# Shaping an antibody against a streptococcal DUF1934 protein

Our target is a DUF1934 domain-containing protein from Streptococcus: MKIIIDNKIMMDQDIDMVHEEAHGEYKEKGDFSYLIYTNSEKERVILKFNASELTVTRFSKPQSIMKFEKDTFAPAQIPSPVGLQRLVTKTTQFALNQGDQELILHYQLLSHPEAEEALADYQMRLRWEA

We start from this antibody Fv, numbered sequentially along each chain: VH: QVQLQESGPGLVKPSETLSLTCTVSGFSIKPGFSHWVRQAPGKGLEWLGVIDFSGDHSYNTPFTSRLTISVDTSKNQFSLKLSSVTAADTAVYYCAREFIDYLAHWGQGTLVTVSS VL: EIVLTQSPDFQSVTPKEKVTITCRASQSVYTKLHWYQQKPDQSPKLLIKHASTRASGIPSRFSGSGSGTDFTLTINSLEAEDAATYYCQQYSYGKYTFGQGTKLEIK

Modelled complex:
């Protein structure tokens, strides 16, 4: 299973594109699909998703867990230069197309749900193919 | 347009505290991470430390006992204090702003000379 | 802590020549290595990000390559304005580190 992740990262006036390809496993269990792979930094990554939510678990030190829920807020814990940050995702687009094997995810990272400004904006496209 | 500008005294006496402020314009410093880097005359770049909007920070190991970085989000500023300075602390001091894992925006730098 | 070692420390170069600068990390930084250019009396400027991607506005004569521990910055057909000091940089475990720098001067 080939896994392709394109991520457009926007902060202030800066924009960067991060492209990642990996080989991994696709599994279904209950109402969820799972993509399991090793990233370019040799860390195990688990993507657990359905039509309304995604959880990304990255086995870094410390572990990163990012949750996304369609059209709402979800918790995230992310390693940063100043230690583990406890943040909130605000998902503005969540579109799963099972036929095309594609997930479109647009979100902001916030310090808390009522924050006036996002820390960064993200546009992610997840694809998987045999 | 993002701009960072260092300000503070250009001359500091030995054993005193070096104090600098970085003023940011064109965006809020609340999101992201703010850095200090210095460069002694004729030498390379030396990373000093980083701070976020909540005051959480990380300092380069040689400076942990002398360095304080602080932030004032209401003024869109962050600052550097380096205590007990010697001639070895004479350098151009840069403030910088991180994007992802690199320093995308830099101030013009300010020379601080430690001399009696 | 990761140490970045650049080579050479200094190089005198002729315009239009190809110039190669290396950066070696003491342990793998994967592709998370960046290059900066610092012209005399100026602030550093991002040149190459993520080992091989040019920053916005950087001329195509600049290229980067490498992964793991060994990285190369190449300037194809050097121009006089490329006389500067070049630094590699990585971030890991909450710490930024720079190489010691490579100074290029025009003959």
């Amino acid at each position: 299973m080939k896994i392709i992740i394109d991520n457009k990262i926007m902060m202030d006036q800066d924009i960067d594109m991060v492209h990642e390809e990996a080989h991994g496993e696709y599994k279904e269990k209950g109402d969820f699909s799972y993509l399991i792979y090793t990233n370019s930094e040799k860390e195990r990554v688990i993507l657990k998703f359905n039509a309304s939510e995604l959880t990304v678990t990255r086995f870094s030190k410390p572990q990163s867990i990012m949750k996304f829920e369609k059209d709402t807020f979800a918790p995230a814990q992310i390693p940063s230069p100043v230690g583990l940050q406890r943040l909130v995702t605000k998902t503005t687009q969540f579109a799963l197309n099972q036929g095309d094997q594609e997930l479109i995810l647009h979100y902001q990272l916030l310090s808390h749900p009522e924050a006036e400004e996002a820390l960064a904006d993200y546009q992610m496209r997840l694809r998987w193919e045999a | 347009q993002v701009q960072l500008q260092e300000s503070g005294p250009g001359l500091v006496k030995p054993s005193e505290t070096l104090s600098l402020t970085c003023t940011v314009s064109g965006f809020s410093i609340k999101p992201g991470f703010s850095h200090w880097v210095r460069q002694a005359p004729g030498k390379g770049l030396e990373w000093l430390g980083v701070i976020d909007f909540s005051g959480d920070h990380s300092y380069n190991t040689p400076f942990t006992s002398r360095l304080t970085i602080s932030v004032d989000t209401s003024k869109n500023q962050f600052s550097l204090k380096l205590s007990s300075v010697t001639a070895a602390d004479t350098a151009v001091y840069y403030c910088a702003r991180e994007f992802i894992d690199y320093l995308a925006h830099w101030g013009q730098g300010t020379l601080v000379t430690v001399s009696s | 802590e990761i140490v970045l070692t650049q080579s050479p420390d200094f190089q005198s170069v002729t315009p239009k020549e190809k110039v190669t600068i290396t950066c070696r990390a003491s342990q793998s930084v994967y592709t998370k290595l960046h290059w900066y250019q610092q012209k005399p009396d100026q602030s550093p400027k991002l040149l190459i990000k993520h080992a091989s991607t040019r920053a916005s506005g950087i001329p195509s004569r600049f290229s980067g390559s490498g992964s793991g521990t060994d990285f190369t910055l190449t300037i194809n057909s050097l121009e006089a304005e490329d006389a500067a000091t070049y630094y590699c940089q990585q971030y890991s475990y909450g710490k930024y580190t720079f190489g010691q720098g490579t100074k290029l001067e025009i003959k």

Every complex we discuss is a computed model, and every binding outcome is a prediction rather than a measurement.

## Around target D16 and E41

Let's begin with light-chain T53K, in CDR-L2, where the threonine has no lasting contact with the target. The modelled interface improves. The lysine forms a salt bridge with target D16 and a hydrogen bond to the backbone of target M17, so its length and positive charge probably let it reach an acidic strand that threonine cannot. This variant becomes our reference, the best design so far, against which we judge what follows.

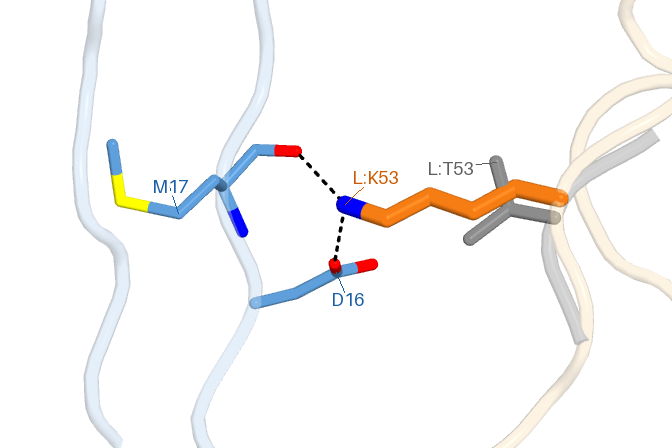
Light-chain T53K is shown with target D16 and M17, with the old side chain in gray, the new one in orange and the target residues in blue. These views use one predicted model apiece and draw its polar contacts as dashes; the discussion ignores those that don't recur across predictions.

Now take heavy-chain H105K/light-chain Y30E. The histidine, in CDR-H3, rests against target D14 and hydrogen-bonds to it, while the tyrosine, in CDR-L1, lies against target E41 and K42. Here the modelled interface deteriorates sharply, and the antibody can no longer be placed reliably. A glutamate beside target E41 may be repelled, and lysine may miss the histidine's fit, but we cannot separate the two effects.

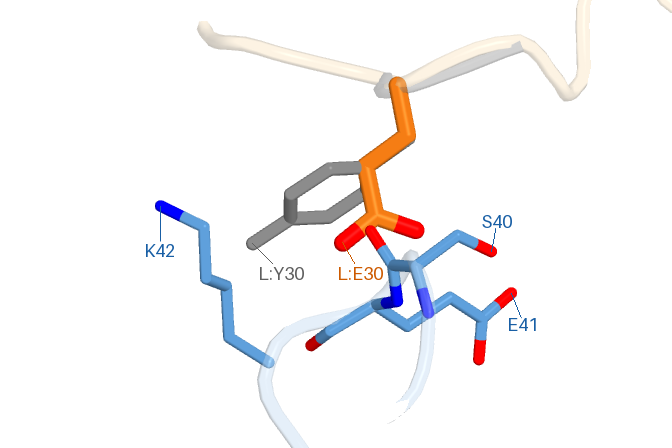
Light-chain Y30E is laid onto the reference pose beside target S40, E41 and K42.

What about heavy-chain P31I/light-chain Y30W? The proline, in CDR-H1, touches target M11 and L119, and the tyrosine is again the one beside target E41 and K42. The modelled interface deteriorates, so the reference stands. Isoleucine keeps the proline's partners. Tryptophan contacts target S40 and E41 and hydrogen-bonds to the S40 backbone, but leaves K42. That exchange does not clearly explain the decline.

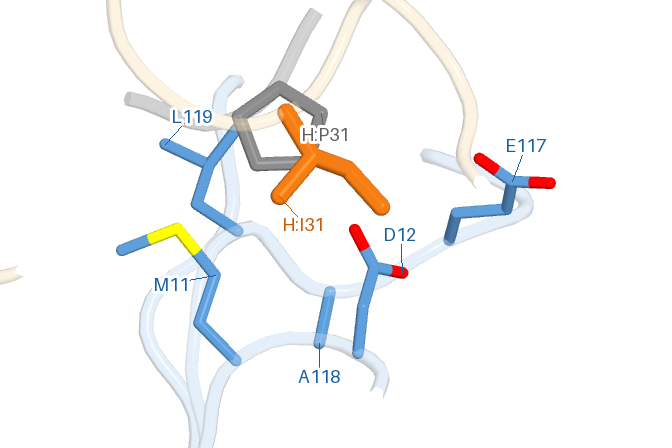
Heavy-chain P31I appears with target M11, D12, E117, A118 and L119.

## The target's P81 loop and the stretch from I9 to D16

We turn to heavy-chain F33V, in CDR-H1. This phenylalanine spreads across target S80, P81, V82 and Q85. With valine there, the modelled interface deteriorates. Only the contact with target P81 survives, which suggests that being hydrophobic is not enough and that the breadth of the ring matters.

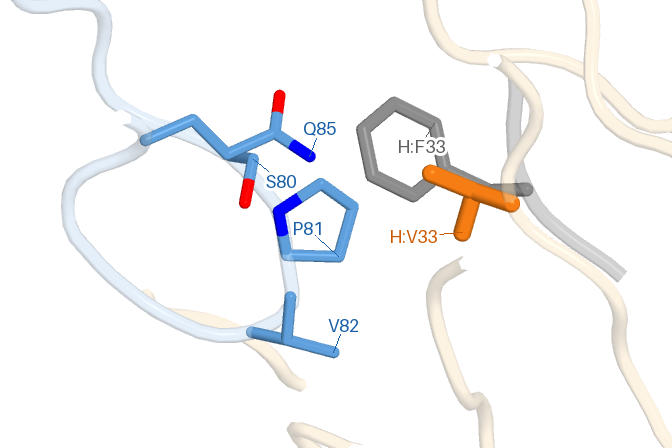
Heavy-chain F33V is shown against target S80, P81, V82 and Q85.

Heavy-chain F33Q exchanges the same ring, with the same partners, for a flexible polar side chain. The result is a deterioration of the modelled interface. Glutamine hydrogen-bonds to target S80 and still touches P81, but gives up V82 and Q85. Apparently the new bond does not repay the lost packing.

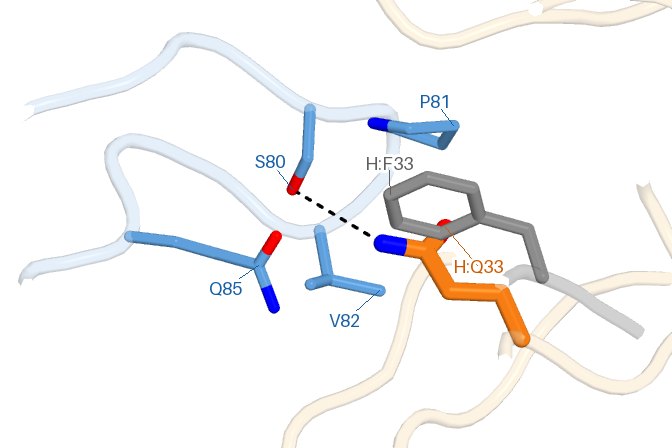
Heavy-chain F33Q appears beside target S80, P81, V82 and Q85.

Next comes heavy-chain P31Y/F99L. The proline sits against target M11 and L119, and the phenylalanine, in CDR-H3, lies along target I9, M11, D14, I15 and D16. The modelled interface deteriorates severely, leaving no trustworthy arrangement from which to read contacts. Leucine may cover those strands less well, tyrosine may be too bulky for the proline's place, or both.

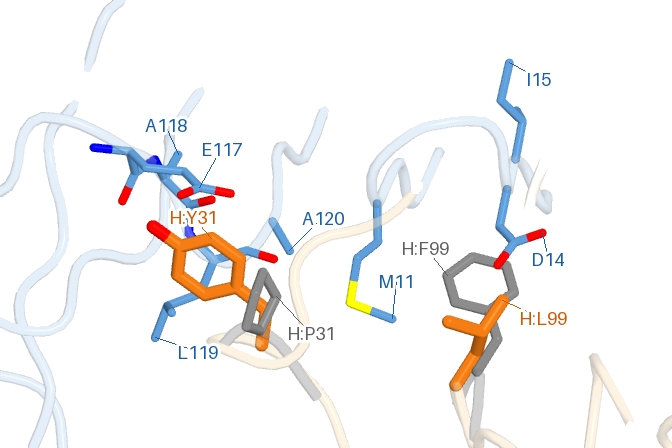
Heavy-chain P31Y/F99L is superimposed on the reference pose near target M11, D14, I15 and E117 through A120.

Consider heavy-chain V50L/Y102L. The valine, in CDR-H2, meets target P81 and V82, and the tyrosine, in CDR-H3, hydrogen-bonds to target D16. We see a large deterioration in the modelled interface, and the antibody's position becomes uncertain. A leucine side chain cannot donate the tyrosine's hydrogen bond, which is a plausible cost, though the other leucine could also crowd the target loop.

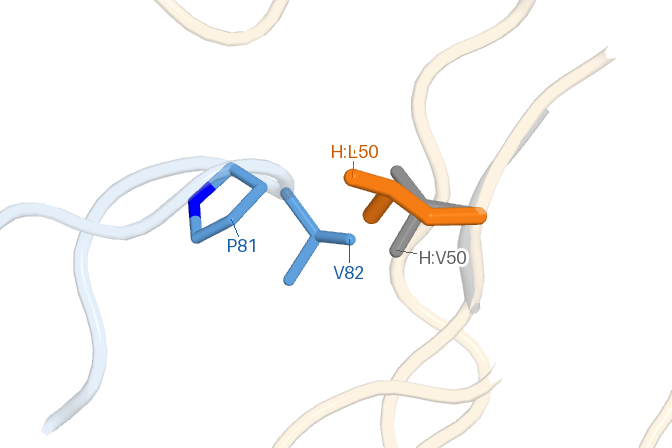
Heavy-chain V50L is laid onto the reference pose next to target P81 and V82.

Our next variant is heavy-chain P31F/light-chain K49Y. Along with the proline at target M11 and L119, it replaces a framework lysine that leans on target D16 and forms a salt bridge with it. The modelled interface deteriorates greatly, and no dependable binding geometry emerges. Tyrosine cannot supply the lysine's charge, but we have also put a ring at heavy-chain position 31 again, so either replacement could be responsible.

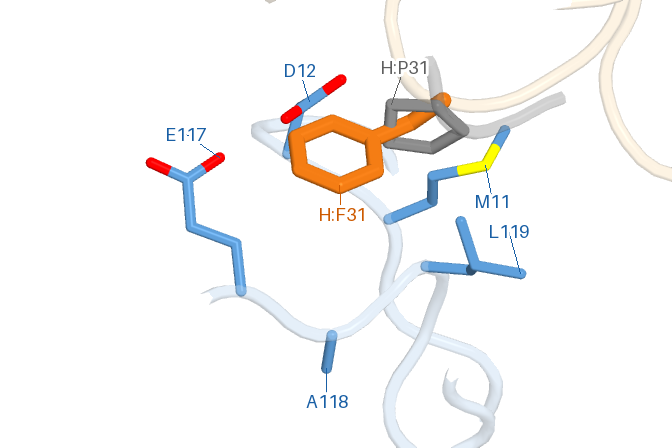
Heavy-chain P31F is shown among target M11, D12, E117, A118 and L119.

Heavy-chain F99I/Y102W stays within CDR-H3, changing the ring that covers target I9, M11 and D14 through D16, and the tyrosine that bonds to D16. Again the modelled interface deteriorates steeply, with no convincing placement of the antibody. We can only reason from chemistry: branched isoleucine lacks a flat face, and tryptophan holds its hydrogen-bond donor in a different place from tyrosine.

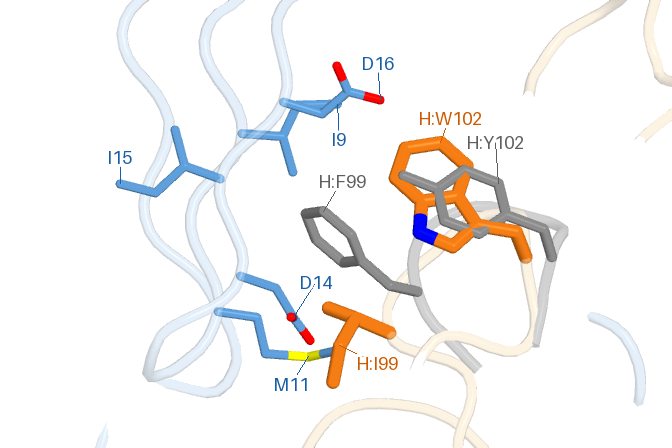
Heavy-chain F99I/Y102W is overlaid on the reference pose with target I9, M11, D14, I15 and D16.

With heavy-chain F33S, we return to the phenylalanine over target S80, P81, V82 and Q85. The modelled interface deteriorates, and serine holds no stable contact with the target. Valine, glutamine and serine, each tested alone, all cover less of this surface than phenylalanine does, so lost coverage is the likeliest common cause.

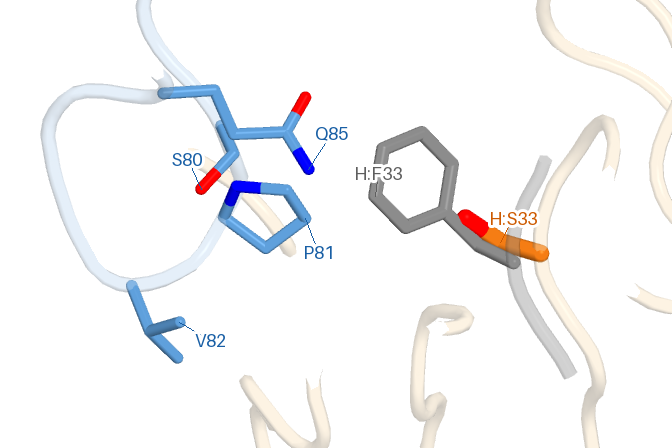
Heavy-chain F33S is drawn with target S80, P81, V82 and Q85.

Now consider heavy-chain F99I/light-chain Y91F. The phenylalanine is the one spanning the target strands from I9 to D16, and the tyrosine, in CDR-L3, touches target P81. The deterioration of the modelled interface is large, and the complex is too uncertain to interpret. Every variant lacking heavy-chain F99 has fared this way, which points toward that ring. Each carries a second replacement, however, and here the missing hydroxyl could matter too.

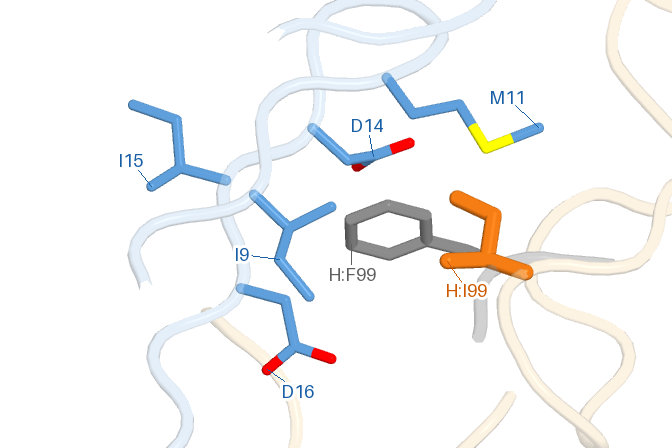
Heavy-chain F99I appears alongside target I9, M11, D14, I15 and D16.

## Where CDR-H1 and CDR-H2 meet target L119 and V82

Our reference still carries only light-chain T53K, and to it we add heavy-chain P31S/light-chain S92Y. The proline contacts target M11 and L119, while the CDR-L3 serine has no regular partner on the target. The modelled interface improves, and both replacements enter the reference.

Heavy-chain S31 keeps the proline's contacts and adds a hydrogen bond to target D12, so a small donor seems to suit this spot. Light-chain Y92 makes no persistent contact itself, but nearby light-chain Y96 now settles against target P81. The gain may come from the new bond, from an indirect adjustment of CDR-L3, or from both.

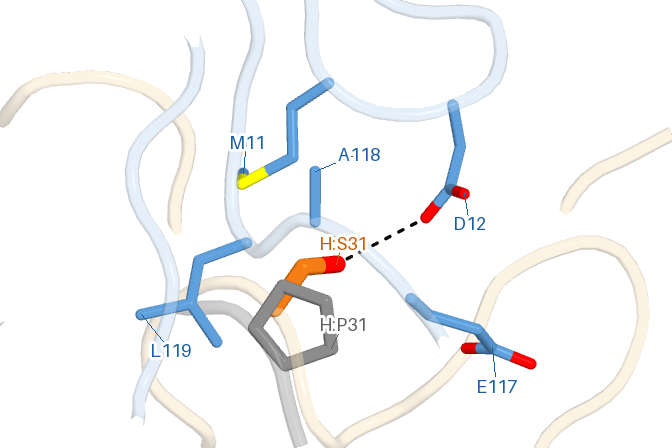
Heavy-chain P31S is shown with target M11, D12, E117, A118 and L119.

From there we try heavy-chain S31G/D56Y. The serine touches target M11 and L119 and bonds to D12, and the aspartate, in CDR-H2, rests on target V82. The modelled interface is essentially unchanged, so we keep the reference. Glycine only grazes target L119, and tyrosine maintains the V82 contact. Perhaps the larger ring offsets what glycine loses, or perhaps the serine's contacts contribute only modestly.

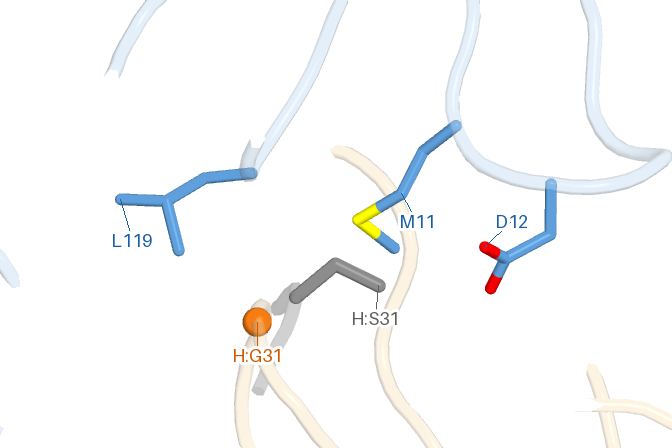
Heavy-chain S31G appears near target M11, D12 and L119.

In heavy-chain G26L/F53Y, we replace a CDR-H1 glycine whose backbone hydrogen-bonds to target Q13, and a CDR-H2 phenylalanine lying against target S111 and L119. The modelled interface holds about level, and neither replacement is kept. Leucine merely brushes target Q13, tyrosine preserves the phenylalanine's contacts, and light-chain Y30 picks up contact with target K42. Small gains and losses may be cancelling.

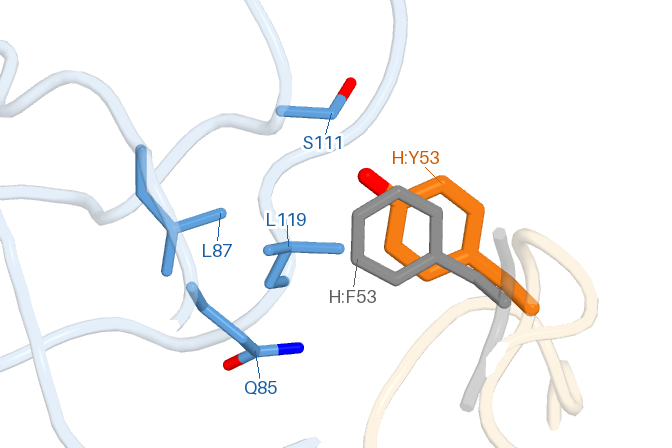
Heavy-chain F53Y is drawn beside target Q85, L87, S111 and L119.

Heavy-chain D52N/S58N puts two asparagines into CDR-H2. The aspartate touches target V82 and hydrogen-bonds to Q85, while the serine only skims target P81 and V82. This time the modelled interface improves, and the pair joins the reference. Heavy-chain N58 reaches the backbone of target P81 with a hydrogen bond, while heavy-chain N52 stays against V82 but loses the bond to Q85. The added reach may help, as may removing a charge beside a nonpolar loop, but neither replacement is tested alone.

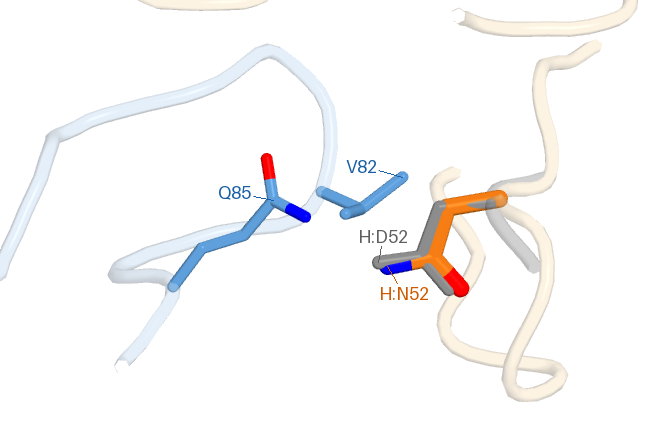
Heavy-chain D52N is shown next to target V82 and Q85.

Now take heavy-chain S31Y/light-chain K32Y. The serine engages target M11, D12 and L119, and the lysine, in CDR-L1, lies against target E41 in a salt bridge. The modelled interface deteriorates substantially, and the reference stays as it is.

Heavy-chain Y31 actually touches more of the target, covering M11, D12 and E117 through L119, with hydrogen bonds to E117 and the A118 backbone. But its neighbour, heavy-chain S28, loses its own bonds to target D12 and E117. Meanwhile, light-chain Y32 still meets target E41, with a hydrogen bond in place of the salt bridge. The new contacts seem to be worth less than those they displace.

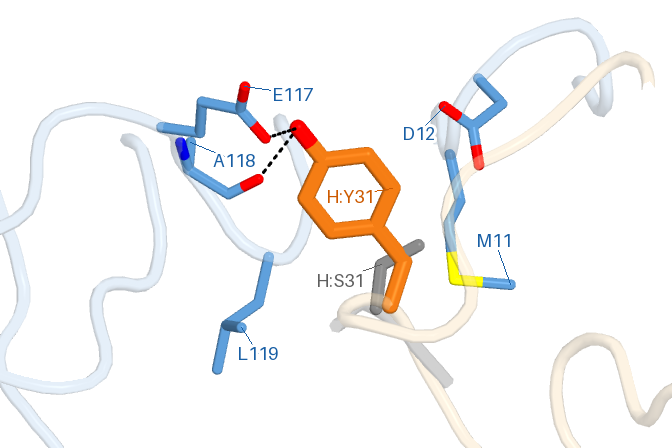
Heavy-chain S31Y appears among target M11, D12, E117, A118 and L119.

## The interface as a whole

Our best design carries heavy-chain P31S/D52N/S58N and light-chain T53K/S92Y. Its modelled interface improves greatly on the starting one and is predicted with confidence.

Here is its sequence: VH: QVQLQESGPGLVKPSETLSLTCTVSGFSIKSGFSHWVRQAPGKGLEWLGVINFSGDHNYNTPFTSRLTISVDTSKNQFSLKLSSVTAADTAVYYCAREFIDYLAHWGQGTLVTVSS VL: EIVLTQSPDFQSVTPKEKVTITCRASQSVYTKLHWYQQKPDQSPKLLIKHASKRASGIPSRFSGSGSGTDFTLTINSLEAEDAATYYCQQYYYGKYTFGQGTKLEIK

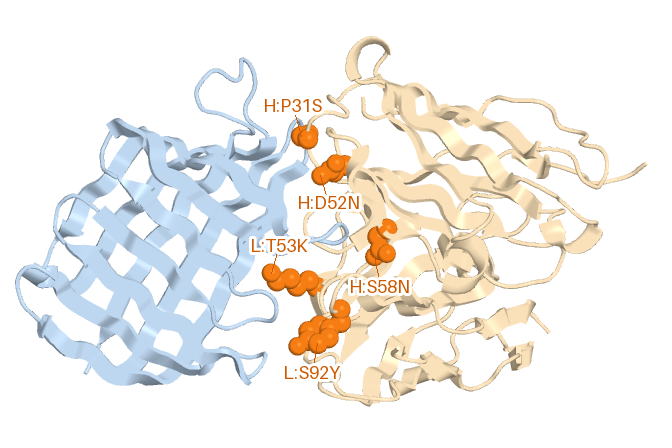
The whole final complex is shown with the target in pale blue, the binder in pale orange and the side chains that differ from the start as orange spheres.

So what does this target want? The predictions favor broad aromatic side chains at heavy-chain F33, over the target's P81 loop, and heavy-chain F99, along its strands from I9 to D16. The evidence is direct for the first and rests on paired replacements for the second.

Around those rings, they favor positive charges and hydrogen-bond donors facing the target's acids. Heavy-chain R97 meets target D12, heavy-chain H105 meets D14, heavy-chain Y102 and light-chain K49 meet D16, and light-chain K32 meets E41. Lysine at light-chain position 53 is the one gain isolated by a single replacement, although in the final model it keeps only its bond to the target M17 backbone. The predictions also lean toward a small residue at heavy-chain position 31 and the asparagine pair at heavy-chain positions 52 and 58.

They argue against shrinking either ring and, more tentatively, against bulk at heavy-chain position 31, an acid facing target E41, or trading salt-bridging lysines for tyrosines. In these models, an added contact is most promising when the contacts around it survive.